User: What surface of the GrdX protein from Peptostreptococcus does this antibody Fv cover?

Target: MDFTIVTNNTIVKDNYENIIFVEGDFFDVLLEVRSCIHLGHELISYPLGASIRMMYSPIRSILIGKELKAIDENSIEVIENSIEKYKVTMGERNVDERNRRDYEVIDYELIKSAIYENDFINEIL

Starting design: VH: QVELVQSGAEVKKPGESLKISCKGSGYEFDYYIIGWVRQAPGKGLEWMGEIQPKNSKTEYSPSFQGQVTISADKSISTAYLQWSSLKASDTAMYYCARQEYPSGIMRYWGQGTLVTVSS VL: DIALTQPASVSGSPGQSITISCTGTSSDVRLLDTVSWYQQHPGKAPKLMIYEVSTRRSGVSNRFSGSKSGNTASLTISGLQAEDEADYYCSSSDSSTGIVVFGGGTKLTVL

Modelled complex:
Amino acid sequence: MDFTIVTNNTIVKDNYENIIFVEGDFFDVLLEVRSCIHLGHELISYPLGASIRMMYSPIRSILIGKELKAIDENSIEVIENSIEKYKVTMGERNVDERNRRDYEVIDYELIKSAIYENDFINEIL
Amino acid sequence: QVELVQSGAEVKKPGESLKISCKGSGYEFDYYIIGWVRQAPGKGLEWMGEIQPKNSKTEYSPSFQGQVTISADKSISTAYLQWSSLKASDTAMYYCARQEYPSGIMRYWGQGTLVTVSS
Amino acid sequence: DIALTQPASVSGSPGQSITISCTGTSSDVRLLDTVSWYQQHPGKAPKLMIYEVSTRRSGVSNRFSGSKSGNTASLTISGLQAEDEADYYCSSSDSSTGIVVFGGGTKLTVL
């Protein structure tokens, strides 16, 4: 599937052209993805981090489909649940800004893997 | 940096037509809604309606349905607000804003276009 | 029809805290889950201050906070300062129609 990267990671911005750059933190990336999905983009990668430490990251990159289609109800369910889970998990906690650069590097490696998986699936299909 | 730049102030007479513009830059125009907001002199903000650039779908506030036309030309990243016949009561400041969907959050606003309609 | 009701004006002295209310006419409390607050100084475009009820926009002072309870959202400004004198608007959208609504606005005067 052709994709767009929704990201607040400057390393991702510097290495990919097909991006939506978000000024803000992880929550703002989630809200941006919510808006895109409600307008007809499909969610490709999972929005939340795999661990509590990754939930405290200020940095996130998420893949969405580039093509505008009929609204995908599964994508809506996933992004809305992800936003609610983020709010519950973070509460009034602050993101771990001190380690921002480490999170940027980790996020860049993760998004490269997600792109590779997406491109591999496209070759088989 | 996201920027919305509106066309300049207008002085018109009742019955004249008018089309004002809002040009977006610094972002993917098709990914966001453009909303239009009216503010009459000394009055509050009134949402007039919106356009989805991807399919030109519009929604209007019931108060403005049939009163104005919202349109866009996505090839030049520009939205429009248009009257076929202005009234003196159309005298107001008109803002465009980049609107998130479906929350309606308006993070970025144009500078406003003052429209004065008088005989 | 969805409407958001705000007091027409509020006032306070420097250093005090004030609260501006925003009450919906619908019993669907989810309407207020996406409430945003805008500040407008005379002659300027509105500026987003708070979104998603309580999330402060980057660069907005922590003296500004948002909350909701039932069908009422609230903007609280602590440590009131002269530059806080402005008009304040709440806004939300009806998820079933996509229609956005602004409250009538509240003029804050700092005495």
């Amino acid at each position: 599937m052709d994709f767009t990267i929704v990201t607040n990671n400057t390393i991702v911005k510097d290495n990919y052209e097909n991006i939506i750059f978000v000024e803000g933190d992880f929550f703002d990336v989630l809200l941006e993805v919510r808006s895109c999905i409600h307008l007809g983009h499909e969610l490709i990668s999972y929005p939340l981090g795999a661990s509590i430490r990754m939930m405290y990251s200020p940095i996130r990159s998420i893949l969405i489909g580039k093509e505008l289609k009929a609204i995908d109800e599964n994508s809506i369910e996933v992004i809305e649940n992800s936003i609610e889970k983020y709010k519950v998990t973070m509460g009034e906690r602050n993101v771990d800004e001190r380690n921002r650069r480490d999170y940027e590097v980790i996020d860049y490696e993760l998004i490269k893997s997600a792109i590779y998986e997406n491109d591999f699936i496209n070759e088989i299909l | 940096q996201v920027e919305l730049v509106q066309s300049g102030a207008e002085v018109k007479k009742p019955g004249e037509s008018l089309k004002i513009s809002c040009k977006g830059s610094g972002y993917e125009f098709d990914y966001y809604i453009i909303g239009w907001v009216r503010q009459a002199p000394g009055k509050g903000l009134e949402w007039m309606g919106e356009i989805q650039p991807k399919n030109s779908k519009t929604e209007y506030s019931p108060s403005f349905q049939g009163q104005v036309t919202i349109s866009a030309d996505k090839s030049i990243s520009t939205a429009y607000l248009q009257w076929s016949s202005l009234k003196a009561s159309d005298t107001a400041m008109y803002y465009c804003a980049r609107q998130e969907y479906p929350s309606g959050i308006m993070r970025y606003w144009g500078q406003g276009t003052l429209v004065t309609v008088s005989s | 029809d969805i409407a958001l009701t705000q007091p027409a004006s509020v006032s306070g002295s420097p250093g005090q805290s004030i609260t501006i209310s925003c009450t919906g006419t619908s019993s669907d409390v989810r309407l207020l889950d996406t409430v945003s607050w805008y500040q407008q100084h005379p002659g300027k475009a509105p500026k987003l201050m708070i979104y998603e009820v309580s999330t402060r926009r980057s660069g907005v002072s922590n003296r500004f906070s948002g909350s909701k309870s039932g069908n009422t959202a609230s903007l609280t400004i602590s440590g009131l300062q002269a530059e806080d004198e402005a008009d304040y608007y709440c806004s939300s959208s009806d998820s079933s129609t996509g229609i956005v609504v602004f409250g009538g606005g509240t003029k804050l005067t700092v005495l």

Reply: Mostly one helix and its surroundings. The heavy chain covers target E32, S35, H38 and L39 and reaches a neighboring patch around target T4, I20 and H41. The light chain lies against target F27 and L31, and both chains meet target D28. Numbering is sequential along each chain and follows no antibody scheme. All structures and binding outcomes here are computed, not measured.

User: Heavy Q52, in CDR-H2, rests against target L39. What does heavy Q52F do?

Reply: It is expected to hurt badly, and the mutant has no reliably predicted pose. A bulky ring may not fit where the slimmer, polar glutamine sits.

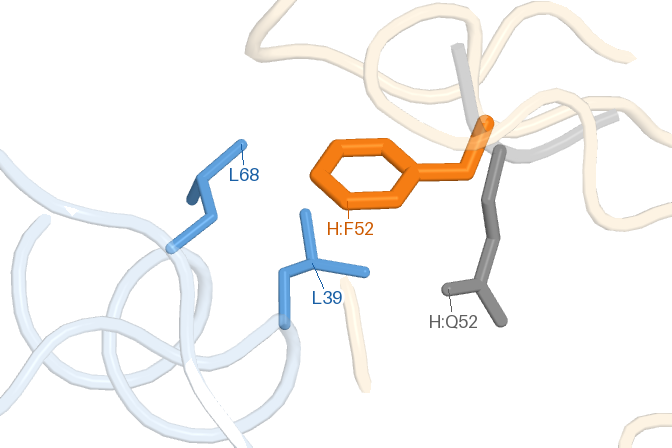
Heavy Q52F is overlaid on the earlier pose near target L39 and L68, with the old side chain gray, the new one orange and target residues blue. The close-ups each come from a single predicted structure, whose polar contacts are dashed; the text follows the consensus of the predictions, so the two can differ.

User: In CDR-H1, heavy Y31 hydrogen-bonds to target T4 and touches target T4, I20 and H41. Heavy Y32 lies against target E32 and hydrogen-bonds to it. What about heavy Y31F/Y32N?

Reply: Predicted affinity increases, and this becomes the working design. Heavy F31 gives up the hydrogen bond but extends its packing to target C36 and I64, while heavy N32 keeps only the hydrogen bond. The fairly hydrophobic patch may prefer a ring without a hydroxyl, though either substitution could be responsible.

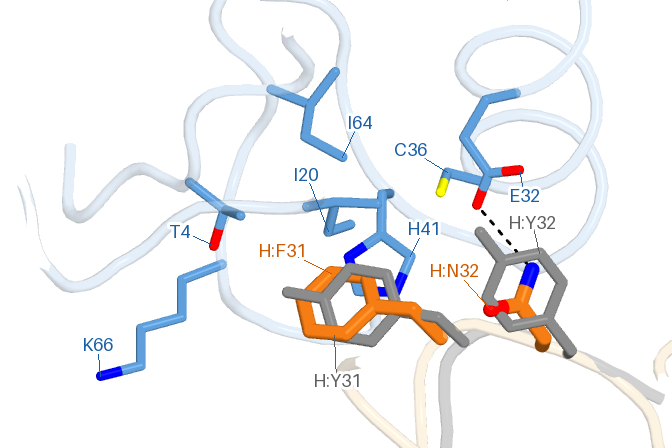
Heavy Y31F/Y32N is shown with target T4, I20, E32, C36, H41 and I64.

User: In CDR-H3, heavy Y101 contacts target H38 and L39, and its backbone hydrogen-bonds to target S35. Heavy P102 touches target H38, and heavy S103 grazes target R34. How does heavy Y101N/P102S/S103E fare?

Reply: It is far inferior by the score and cannot be placed with confidence. Losing the rigid proline may loosen the loop, but the three effects cannot be separated.

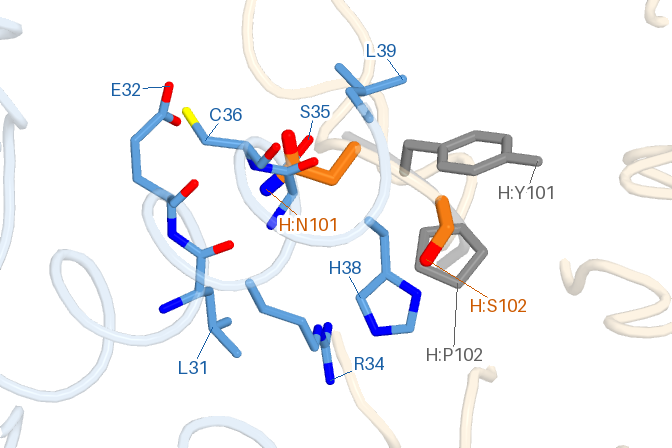
Heavy Y101N/P102S is overlaid on the earlier pose beside target R34, S35, H38 and L39.

User: Heavy F31 sits in the patch around target I20, heavy Y101 covers target H38 and L39, and heavy R107 forms a salt bridge with target D28. And heavy F31I/Y101V/R107L?

Reply: This is predicted to be very damaging, with no dependable pose. Removing two rings and a charge pair plausibly strips away too much of the interface.

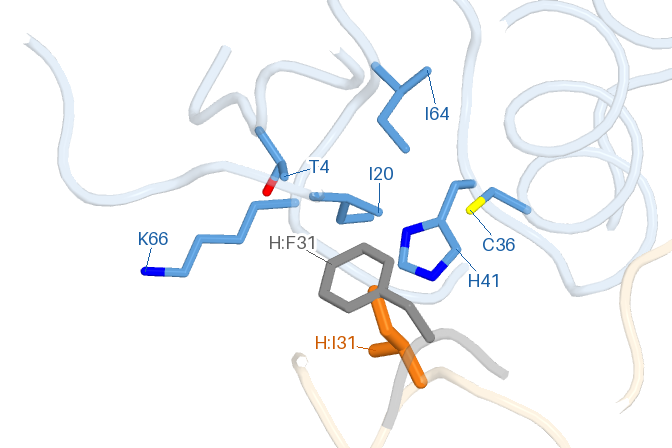
Heavy F31I is overlaid on the earlier pose among target T4, I20, C36, H41 and I64.

User: Heavy R98 pairs with the charge of target E32. Light Y51, a framework residue, hydrogen-bonds to target D28 and touches target L31. What happens with heavy R98Q/light Y51W?

Reply: Predicted affinity decreases sharply, and the binding geometry is uncertain. Glutamine cannot form a salt bridge, and tryptophan is larger than tyrosine and lacks its hydroxyl, so either might suit these acidic residues poorly.

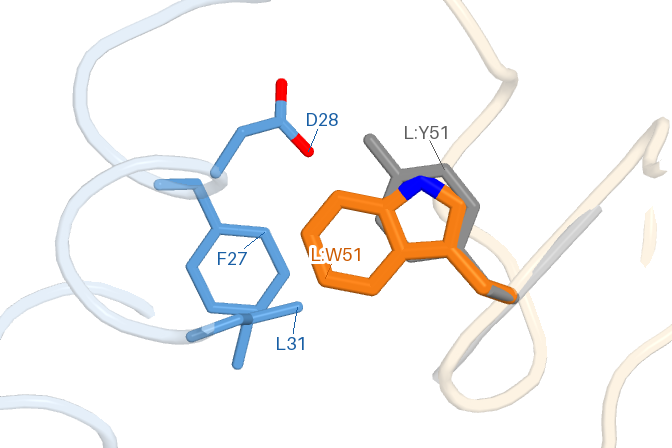
Light Y51W is overlaid on the earlier pose near target F27, D28 and L31.

User: Light T55, in CDR-L2, leans on target F27. What does light T55I do?

Reply: It is expected to hurt. Isoleucine still touches target F27, so the contacts do not explain the loss.

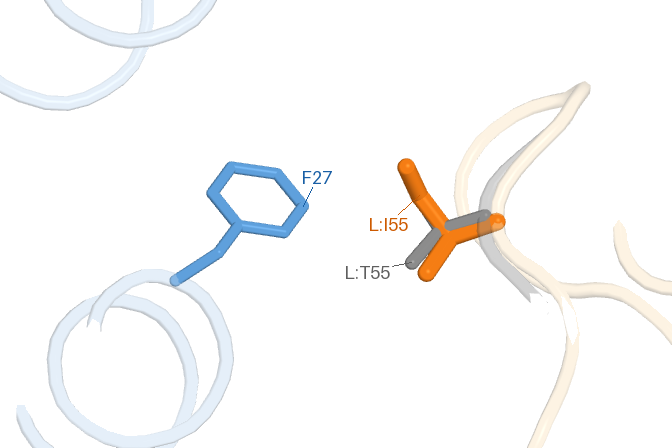
Light T55I is shown beside target F27.

User: Heavy E100 sits near the like charge of target E32, while heavy R107 pairs with target D28. What about heavy E100K/R107K?

Reply: The mutant is far inferior by the score, and no trustworthy pose emerges. Reversing the charge should ease repulsion in principle, but lysine may fit poorly there, or may fail to replace the broad guanidinium group of heavy R107.

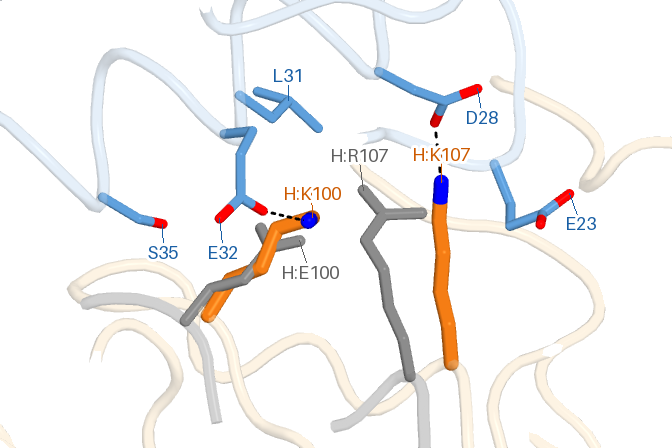
Heavy E100K/R107K is shown with target E23, D28, L31, E32 and S35.

User: Heavy Y101 still has its ring against target H38 and L39 and its backbone bonded to target S35. How does heavy Y101K do alone?

Reply: It is predicted to be advantageous and joins the working design. Lysine keeps the backbone hydrogen bond but loses the ring's packing. Meanwhile, heavy Q52 gains a hydrogen bond to the backbone of target L39, and heavy P102 reaches target R34. Removing the ring may let these neighbors settle closer.

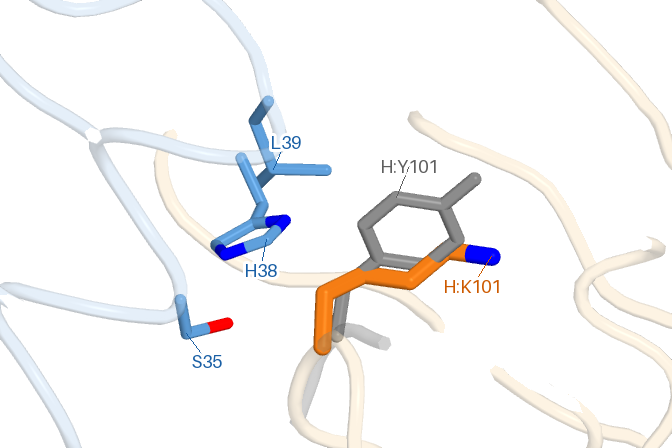
Heavy Y101K is shown with target S35, H38 and L39.

User: Heavy F31 occupies the patch around target I20, and heavy K101 bonds to target S35. Heavy K54 touches target L68 and hydrogen-bonds to the backbone of target K66. What follows from heavy F31N/K54I/K101T?

Reply: A large decrease in predicted affinity, with no clear placement on the target. Asparagine probably suits the hydrophobic patch poorly, and isoleucine's side chain cannot donate lysine's hydrogen bond, though no single substitution can be blamed.

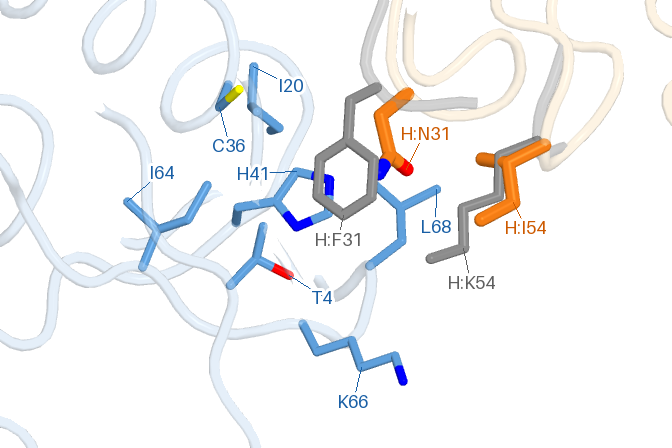
Heavy F31N/K54I is overlaid on the earlier pose near target I20, H41, K66 and L68.

User: Heavy Q52 bonds to the backbone of target L39, heavy E100 lies near target E32, and heavy K101 holds target S35. What about heavy Q52N/E100R/K101I?

Reply: It is expected to hurt greatly. Heavy R100 does form a salt bridge with target E32, and heavy I101 lies against target S35, H38 and L39. However, the shorter heavy N52 loses its hydrogen bond, as does heavy N32, and heavy F31 leaves target C36 and I64. The gains in CDR-H3 seem to come at the other loops' expense.

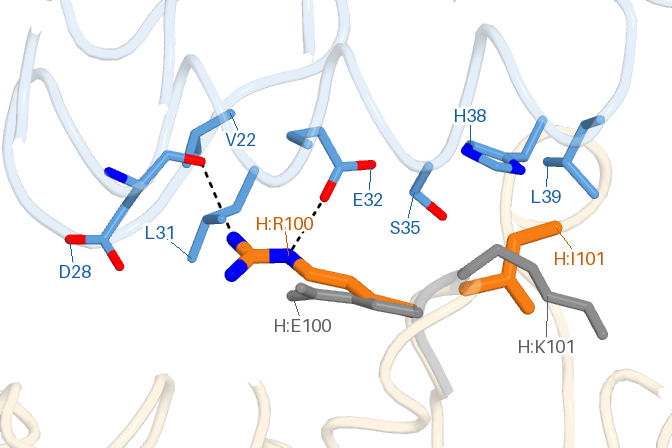
Heavy E100R/K101I is shown with target D28, L31, E32, S35, H38 and L39.

User: Heavy N32 hydrogen-bonds to target E32, heavy I33 contacts target L39, and heavy I105 only brushes target L31. How does heavy N32Y/I33L/I105R compare?

Reply: It is superior by the score and becomes the working design. Heavy R105 adds a salt bridge to target E32, which the restored heavy Y32 both touches and hydrogen-bonds to. Heavy L33 stays on target L39, heavy K101 gains contact with target H38, and heavy F31 loses target C36. Better pairing with target E32 is a plausible reason, though the three substitutions arrive together.

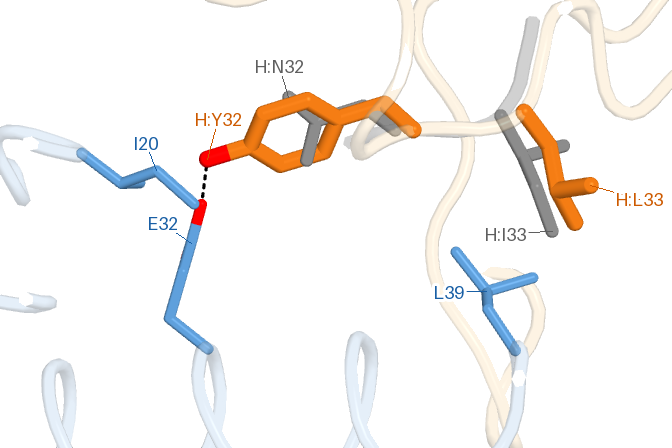
Heavy N32Y/I33L is shown with target I20, E32 and L39.

User: Heavy F31 now touches target T4, I20, H41 and I64. What does heavy F31I do by itself?

Reply: Predicted affinity decreases. Isoleucine reaches only target I20. Heavy E28 also loses target I20, heavy N55 loses target L68, and heavy R98 loses its salt bridge. A broad, flat ring apparently spans this patch better than a short branched chain.

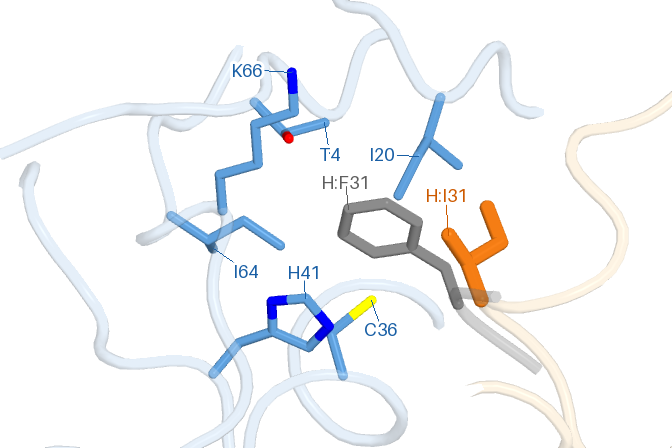
Heavy F31I is shown among target T4, I20, C36, H41 and I64.

User: Heavy K54 meets target L68 and the backbone of target K66, and heavy K101 now contacts target S35, H38 and L39. And heavy K54R/K101F?

Reply: The pair is predicted to be highly damaging. Heavy F101 keeps lysine's contacts, but heavy R54 loses the hydrogen bond to target K66, and heavy E28, N55 and E100 lose packing. The bulkier side chains may together disturb how the loops sit.

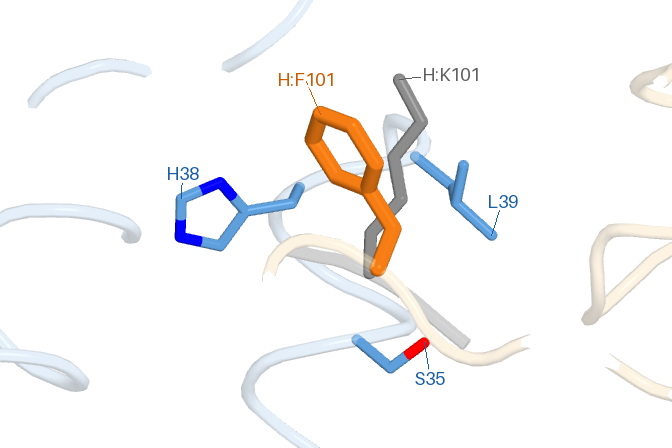
Heavy K101F is shown with target S35, H38 and L39.

User: Heavy R105 forms a salt bridge with target E32. What happens with heavy R105S?

Reply: That mutant is inferior by the score. Serine makes no lasting contact, heavy E100 leaves target S35, and heavy R107 loses its bridge to target D28. This single substitution supports a role for heavy R105, probably in both pairing charges and steadying the loop.

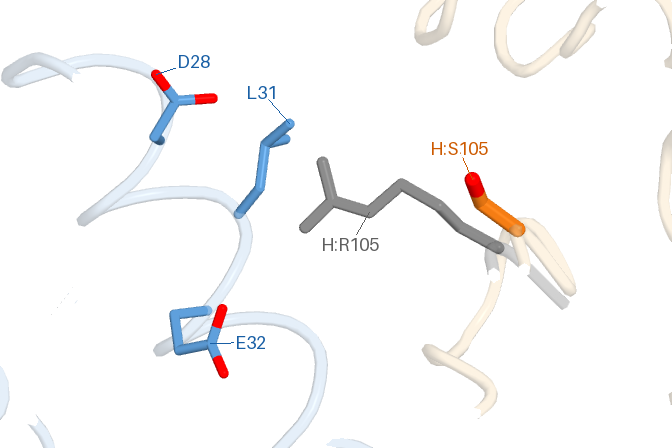
Heavy R105S is shown near target D28, L31 and E32.

User: Heavy F31 spans its patch, heavy K54 meets target K66 and L68, and heavy E100 touches target S35 near target E32. What about heavy F31I/K54R/E100L?

Reply: Predicted affinity decreases steeply. Heavy I31 again touches only target I20, and heavy Q52 loses its hydrogen bond. Heavy L100 stays on target S35, and heavy R54 keeps the bond to target K66 here, so arginine does not always break it. Losing the ring likely contributes, since that is unfavorable alone.

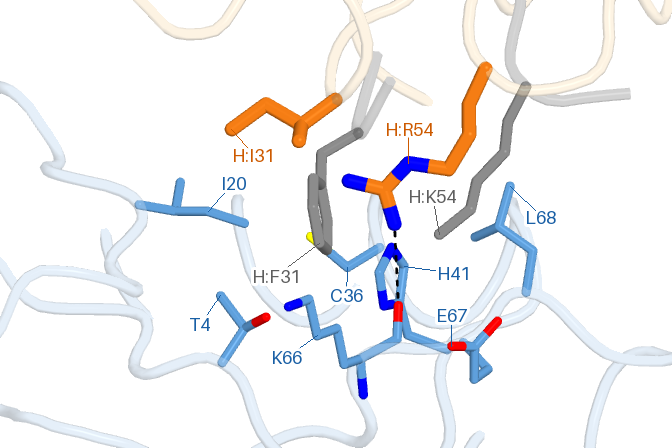
Heavy F31I/K54R is shown with target T4, I20, H41, K66 and L68.

User: Heavy Q52 contacts target L39 and L68. Light E52 lies against target F27 and L31 and forms salt bridges with target R34 and K87. How does heavy Q52D/light E52S fare?

Reply: It is expected to hurt severely, and the Fv adopts a different pose. Heavy D52 has no stable contact, while light S52 makes a backbone hydrogen bond to target R101. One or both original residues probably help set the orientation.

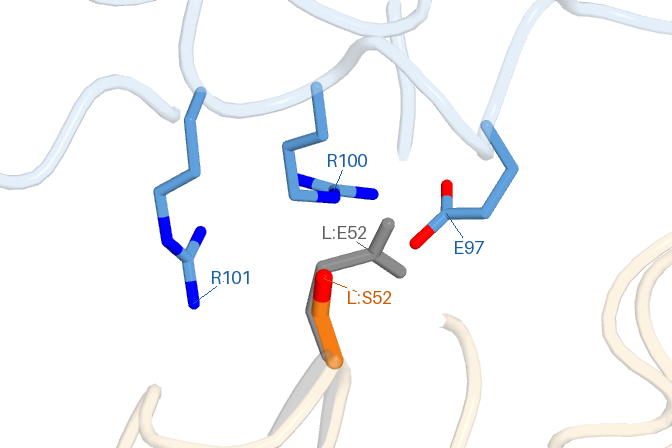
Light E52S is shown near target E97, R100 and R101, with the earlier binder overlaid on the new pose.

User: Heavy R107 bridges target E23 and D28, heavy Y108 hydrogen-bonds to target E23, and light T55 touches target F27. What about heavy R107G/Y108F with light T55I?

Reply: The combination is predicted to be very damaging. The pose shifts, neither new heavy residue holds a contact, light I55 only skims target F27, and heavy R98 loses its salt bridge. Removing the charge and hydroxyl that face the acidic residues likely matters, though light T55I is also unfavorable alone.

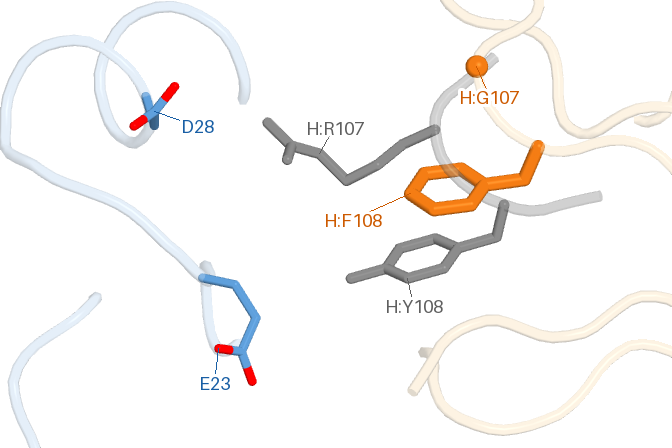
Heavy R107G/Y108F is shown with target E23 and D28.

User: Which design comes out best overall?

Reply: The working design carrying heavy Y31F/I33L/Y101K/I105R, with heavy position 32 back at its original tyrosine. It is far superior to the start by the score, and its interface is predicted with confidence.

Final design: VH: QVELVQSGAEVKKPGESLKISCKGSGYEFDFYLIGWVRQAPGKGLEWMGEIQPKNSKTEYSPSFQGQVTISADKSISTAYLQWSSLKASDTAMYYCARQEKPSGRMRYWGQGTLVTVSS VL: DIALTQPASVSGSPGQSITISCTGTSSDVRLLDTVSWYQQHPGKAPKLMIYEVSTRRSGVSNRFSGSKSGNTASLTISGLQAEDEADYYCSSSDSSTGIVVFGGGTKLTVL

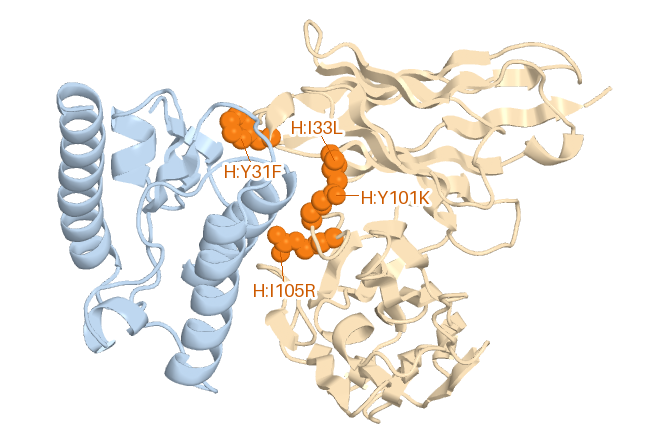
The final complex is shown with the target pale blue, the binder pale orange and side chains that differ from the start as orange spheres.

User: What does this target want from a binder?

Reply: The predictions favor an aromatic ring at heavy 31, here phenylalanine, spread over target T4, I20, H41 and I64. They also favor arginine at heavy 105 facing target E32, lysine over tyrosine at heavy 101, and threonine over isoleucine at light 55. Glutamine at heavy 52, which reaches the backbone of target L39, does far better than phenylalanine. Single substitutions support each of these preferences.

The rest is inferred from contacts and combined substitutions. The acidic stretch of target E23, D28 and E32 appears to want positive charges and hydrogen-bond donors, supplied by heavy R98, R107, Y32 and Y108 and light Y51. Light E52 offers the opposite charge to target R34 and K87, heavy K54 bonds to the backbone of target K66, and heavy L33 and P102 provide nonpolar packing along the helix.

The predictions argue against shrinking the ring at heavy 31, removing salt bridges, or swapping polar contacts for hydrophobic bulk. A new contact in one loop is unlikely to pay off if the other loops lose their hold.